Side-chain replacements in a minibinder against a poppy protein

The target was a pectinesterase inhibitor domain-containing protein from Papaver, modelled with this sequence: MAISSNKNSLISLLVLLFTLSGSTATTDKRHIDVAKVCSLVKDKDYCSNILVAYADIYWLDVKDVGTIFINEATYRAEDAINKLMDLIPKARGALKSNLTHYNQFYMSFLQTDKRNLSELLGKQDYIGLNREVGILAKHAIHCEESFKSVPSPLTLQNSDFFNSIDMISAFSYLLIHQ

The starting design was a 71-residue minibinder: SRAFKRFLLAALIWAFEGTPETLAELARQASKVSREERREGIERVYRHLEAQGLPELAERFREEATRIVLP

The site was a helical surface running from target Tyr75 to Gln111. Its hydrophobic part comprised Ile81, Leu84, Met85, Ile88, Pro89, Met107 and Leu110. Among and around these lay the acids Glu78, Asp79 and Asp86, the basic Arg76 and Lys96, and the polar Asn82, Thr100 and Asn103. The starting binder met this surface with Lys5, Leu8, Leu9, Leu12, Phe16 and Glu17 from helix 1, and with His48, Ala51 and Gln52 from helix 3.

All structures and binding effects described here were predicted by computation, and none was measured. Each trial made one or two replacements in the best binder so far, called the template, and was compared with it.

1. His48Ile and Ala51Glu, made together in helix 3, weakened predicted binding. In the template, His48 lay against target Met85 and Ile88 and hydrogen-bonded to Asn103, while Ala51 touched Ile88 and Pro89 and made a backbone hydrogen bond to Lys96. The variant could not be placed reliably on the target. Losing the histidine or putting a charge beside hydrophobic residues may have hurt, but the two effects could not be separated.

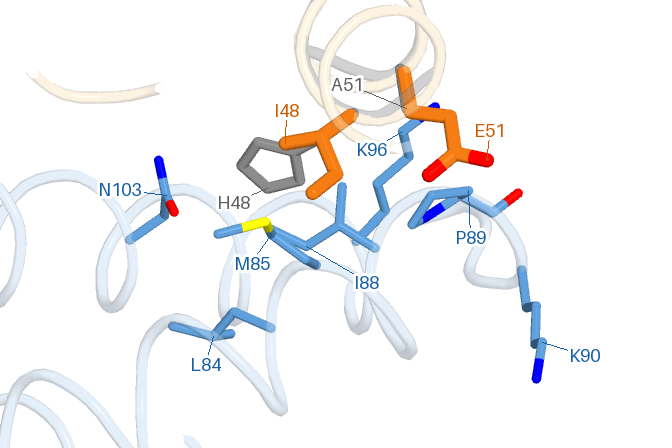
His48Ile and Ala51Glu overlaid on the template's pose, with old side chains in gray, new ones in orange, and target residues including Met85, Ile88, Pro89 and Asn103 in blue. Only one of the repeated predictions is pictured each time, with dashes for its possible hydrogen bonds; the text goes by what most predictions agree on, which may be fewer bonds.

2. The pair Leu9Asn and His48Leu ranked lower than the template. Leu9, in helix 1, had rested against target Glu78, Ile81 and Leu110, and the variant gave no dependable binding pose. A polar amide would plausibly suit those mostly hydrophobic neighbours poorly, though the replacement at position 48 may also have contributed.

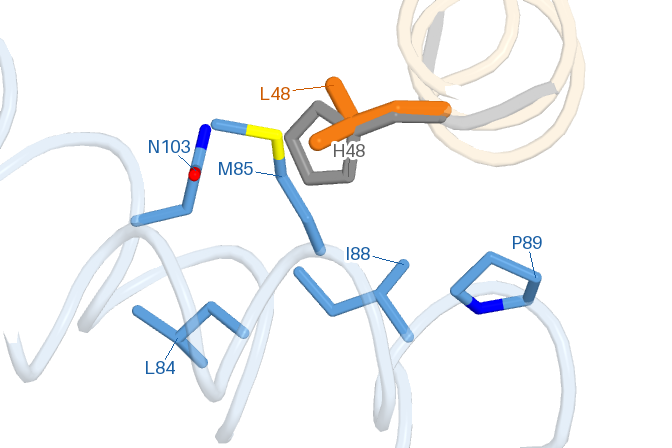
His48Leu overlaid on the template's pose, near target Met85, Ile88 and Asn103.

3. Leu8Asn, in helix 1, increased predicted affinity and became the template. Leucine had only touched target Met85, whereas asparagine kept that contact and added a hydrogen bond to Asn82. Binder Lys5 gained a salt bridge to target Asp79 and a backbone hydrogen bond to Asn82. These polar gains apparently outweighed two possible costs: binder Glu17 lost contact with target Gln111, and binder Arg2 came near the like charge of target Arg76.

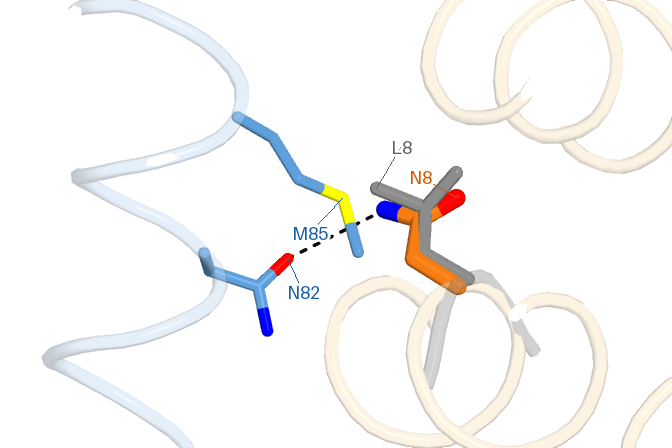
Leu8Asn beside target Asn82 and Met85.

4. Arg2Lys, near the start of helix 1, left predicted binding about the same and was not kept. Arginine had formed salt bridges with target Glu78 and Asp79 while sitting close to Arg76, but lysine made no lasting contact. The salt bridge from binder Arg6 to target Glu78 and the hydrogen bond from binder Asn8 to target Asn82 also disappeared. Relief from charge repulsion may have offset the lost attractions.

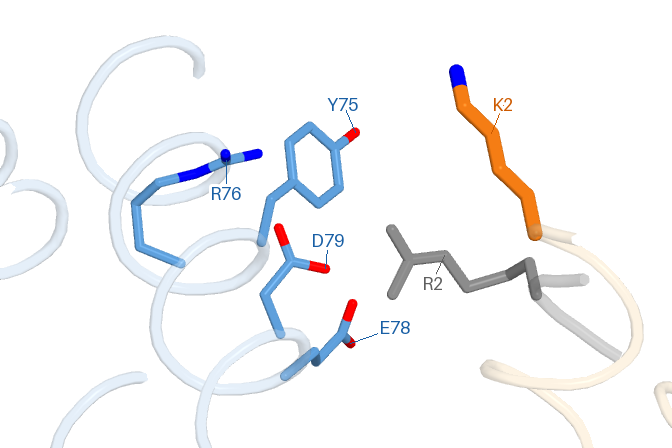
Arg2Lys with target Tyr75, Arg76, Glu78 and Asp79.

5. With Asn8Ser, the modelled interaction got much stronger, and this variant became the template. Serine still touched target Met85 but gave up the hydrogen bond to Asn82. Binder Arg2 no longer sat near target Arg76, and both Arg2 and Lys5 lost their salt bridges to target Asp79. A smaller side chain and less repulsion may have helped, but the contacts did not readily explain so large a gain.

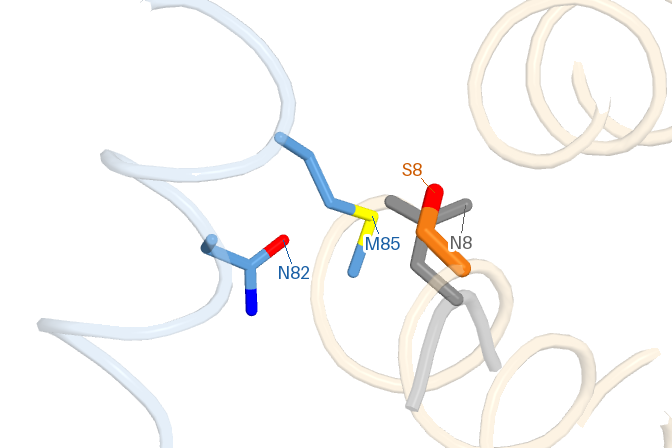
Asn8Ser next to target Asn82 and Met85.

6. Lys5Arg, in helix 1, ranked level with the template, so lysine stayed. Both side chains lay against target Asn82, but arginine exchanged the backbone hydrogen bond to that residue for a salt bridge to Asp79. This looked like an even trade between polar interactions.

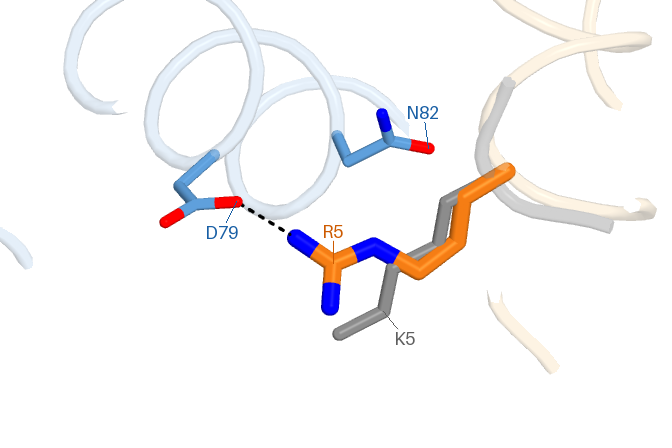
Lys5Arg with target Asp79 and Asn82.

7. Ala51Arg sharply decreased predicted affinity. Alanine had fitted against target Ile88 and Pro89, close enough for a backbone hydrogen bond to Lys96, and with arginine no trustworthy pose emerged. A long, charged side chain probably could not be accommodated where a methyl group had met a hydrophobic surface.

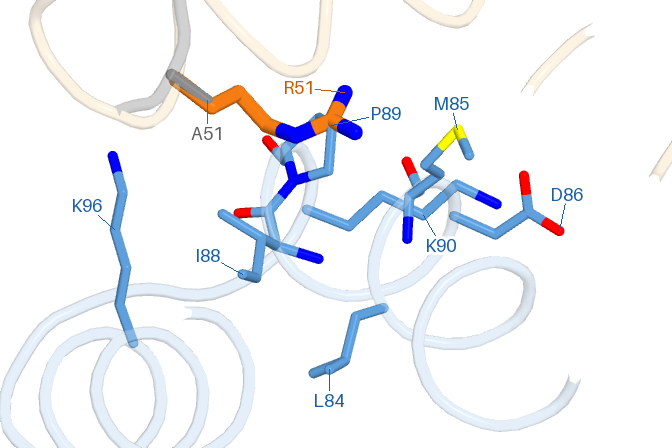
Ala51Arg overlaid on the template's pose, near target Ile88, Pro89 and Lys96.

8. Ala51Met underperformed the template in silico by a wide margin. Methionine only grazed target Ile88 and Lys96, without alanine's Pro89 contact or backbone hydrogen bond, and binder His48 lost its contact with target Ile88. Since an uncharged side chain also fared badly here, size was the likely problem it shared with arginine.

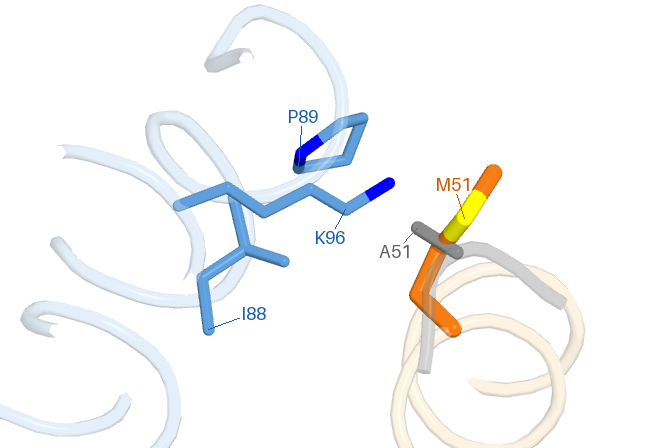
Ala51Met beside target Ile88, Pro89 and Lys96.

9. His48Met made little difference to predicted affinity, and histidine was retained. Methionine gave up the hydrogen bond to target Asn103 but lay against that residue, along with Leu84, Met85 and Ile88. Broader packing seemingly compensated for the bond. This also suggested that losing that bond was not, by itself, a sufficient explanation for trials 1 and 2.

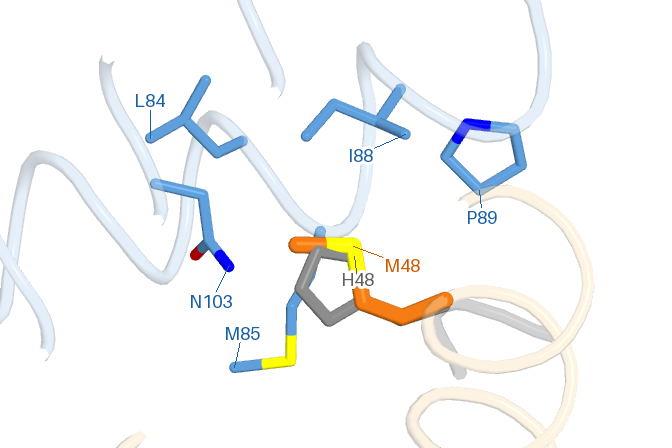
His48Met among target Leu84, Met85, Ile88, Pro89 and Asn103.

10. After Arg44Phe, in helix 3, predicted binding was far weaker. Arginine had hydrogen-bonded to both the backbone and side chain of target Asn82, lain along Met85 and formed a salt bridge with Asp86. The variant had no reliable pose. Phenylalanine offers hydrophobic surface but no charge or side-chain hydrogen-bond donor, so the loss of that polar network was the probable cause.

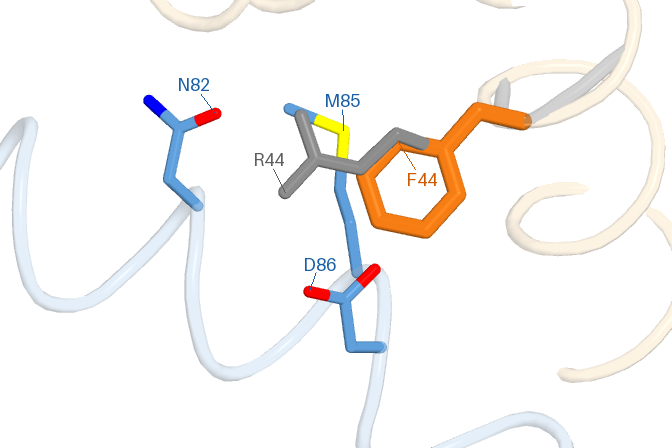
Arg44Phe overlaid on the template's pose, with target Asn82, Met85 and Asp86.

11. Gln52Leu, in helix 3, outperformed the template in silico and was carried forward. Glutamine had offered a hydrogen bond to target Asn103. Leucine instead nestled against Ile88, Thr100 and Asn103, and binder His48 gained contact with target Leu84. Covering this partly hydrophobic patch appeared to be worth more than the bond, perhaps because an amide must give up bonds to water to form one with the target.

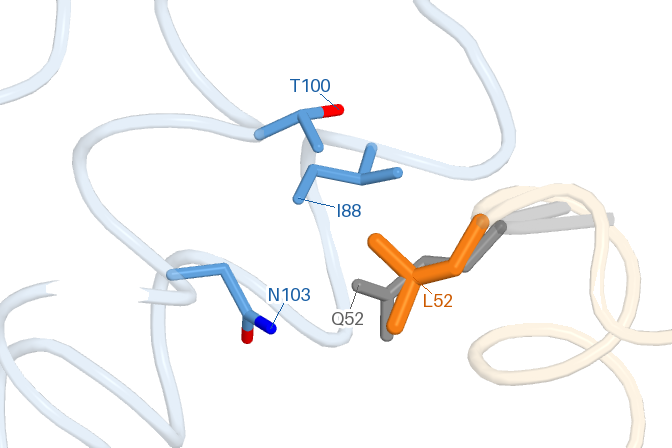
Gln52Leu with target Ile88, Thr100 and Asn103.

12. Combining Ala30Gly with Arg44Lys decreased predicted affinity. Position 30, in helix 2, had no persistent target contact before or after. Lys44 preserved the contact with target Met85 and the salt bridge to Asp86 but not the hydrogen bonds to Asn82. Binder Ser8 also lost touch with target Met85, as did binder His48 with target Leu84. The missing bonds may have mattered, but glycine tends to destabilize helices, so neither replacement could be blamed alone.

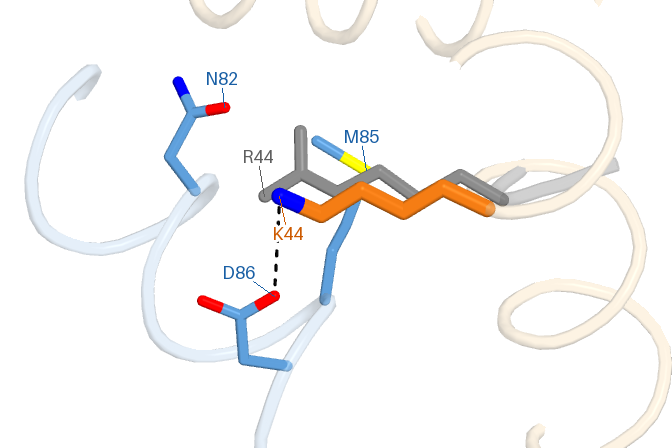
Arg44Lys beside target Asn82, Met85 and Asp86.

13. Phe16Tyr, in helix 1, left the modelled interaction about as strong as before and was not adopted. The ring stayed against target Met107 and added a contact with Gln111 and a hydrogen bond to Asn103, while binder Arg47 reached target Pro89. The cost of taking a hydroxyl out of water may have cancelled these additions.

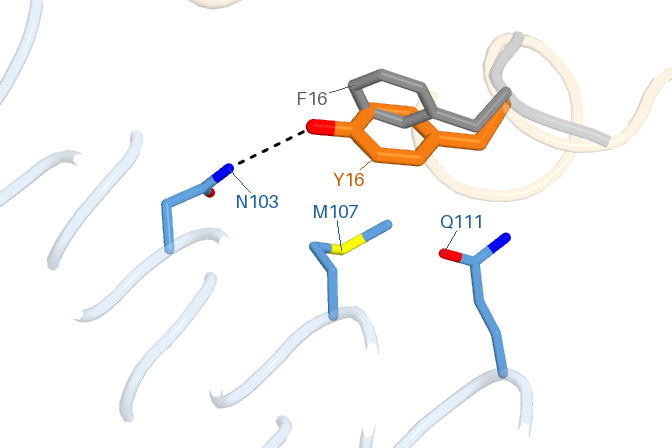
Phe16Tyr with target Asn103, Met107 and Gln111.

14. Lys5Arg, this time on the template carrying Leu52, again ranked about the same, and lysine remained. Here lysine simply touched target Asn82, and arginine added a backbone hydrogen bond to it. Taken with trial 6, this suggested that either basic residue served equally well.

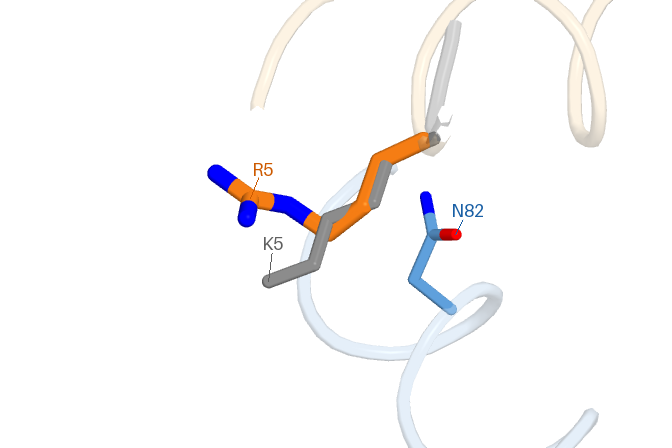
Lys5Arg next to target Asn82.

15. Leu52Tyr ranked far below the template. Tyrosine kept the contacts with target Thr100 and Asn103 and reached Gln104, but it lost Ile88, and binder His48 parted from target Leu84. The hydrophobic contacts gained in trial 11 were thus undone, possibly because the long, rigid ring could not fit where leucine had.

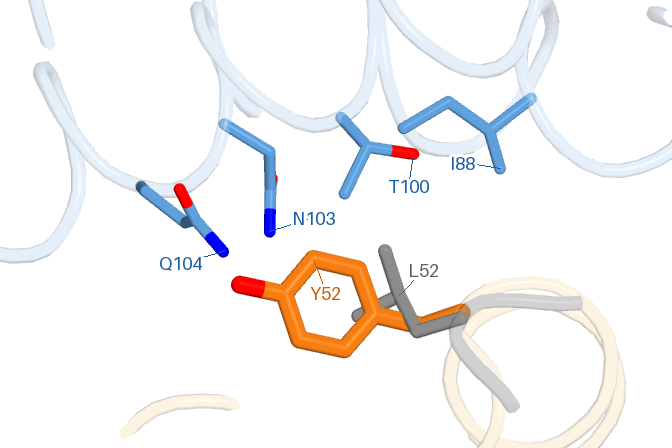
Leu52Tyr among target Ile88, Thr100, Asn103 and Gln104.

16. With Val45Met, in helix 3, predicted affinity decreased steeply. Valine had only brushed target Met85, and methionine made fuller contact with it. However, binder Leu9 lost target Ile81 and binder His48 lost target Leu84. The longer side chain may have acted as a wedge, gaining local contact while disturbing the fit of both binding helices.

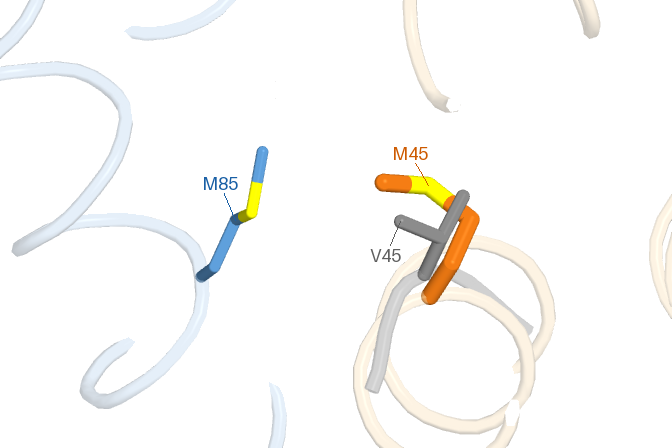
Val45Met beside target Met85.

17. Leu9Tyr made the modelled interaction weaker. Tyrosine still met target Glu78 and Leu110 but no longer Ile81, and farther along helix 1, Glu17 lost contact with target Gln111. A bulky aromatic ring probably matched this spot less well than an aliphatic side chain.

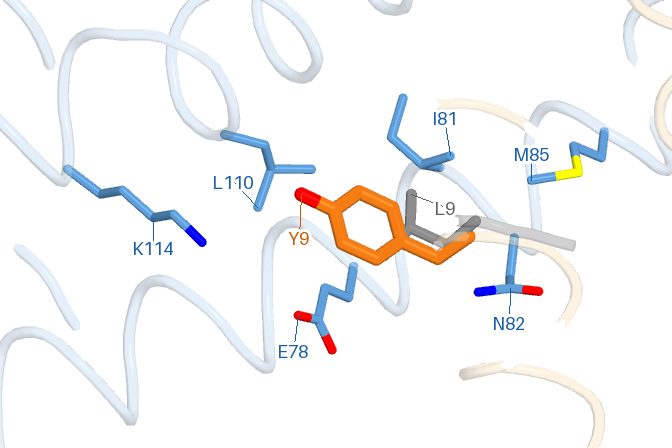
Leu9Tyr with target residues including Glu78, Ile81 and Leu110.

18. Ser8Asn and Leu9Val together strengthened predicted binding, giving a new template. Asn8 restored the hydrogen bond to target Asn82 while still touching Met85, and Val9 kept leucine's contacts with Glu78, Ile81 and Leu110. Binder Lys5 regained its salt bridge to target Asp79, binder Arg2 met target Tyr75 but again neared Arg76, and binder Leu52 lost target Asn103. Serine had ranked far above asparagine in trial 5, so the preference at position 8 seemed to depend on the surrounding sequence. Valine was never tried alone, and the credit belonged to the pair.

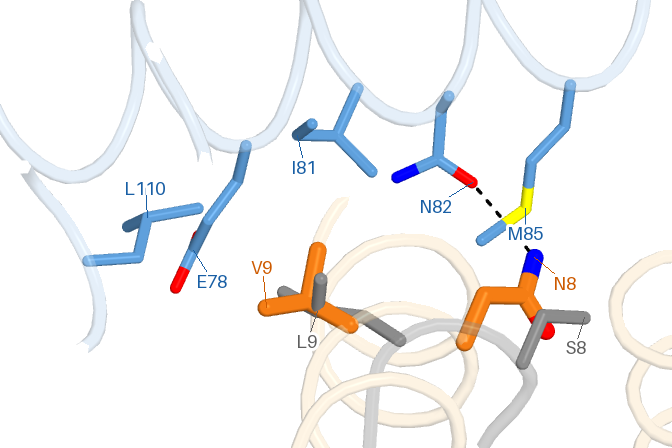
Ser8Asn and Leu9Val with target Glu78, Ile81, Asn82, Met85 and Leu110.

The best design overall was the variant from trial 18: SRAFKRFNVAALIWAFEGTPETLAELARQASKVSREERREGIERVYRHLEALGLPELAERFREEATRIVLP

It differed from the start by Leu8Asn, Leu9Val and Gln52Leu, ranked far higher, and had a confidently predicted interface.

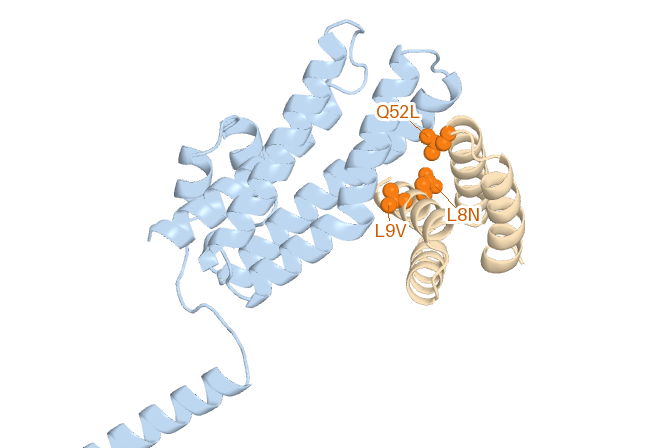
The whole final complex, with the target in pale blue, the binder in pale orange and the side chains that differ from the start as orange spheres.

Overall, the predictions favored compact hydrophobic side chains against the target's nonpolar surface, with polar partners for its Asn82 and nearby acids. On binder helix 1, that meant a small polar residue at position 8 and an aliphatic one at 9, with Asn8 and Val9 the best pairing tried. Positions 2 and 5 accepted lysine or arginine, and position 16 accepted phenylalanine or tyrosine against target Met107. Binder Leu12 and Ile13 between them covered target Met85, Met107 and Leu110, while binder Arg6 and Glu17 paired with target Glu78 and Gln111, although these positions were never varied.

On helix 3, the predictions favored arginine at 44 to engage target Asn82, Met85 and Asp86, valine at 45, histidine or methionine at 48, alanine at 51 against target Ile88 and Pro89, and leucine at 52 against target Ile88 and Thr100. They argued against phenylalanine at 44, longer side chains at 45 and 51, and tyrosine at 9 or 52. Added bulk was most suspect when it cost existing contacts with target Ile81, Leu84 or Ile88, even if it made a new contact of its own.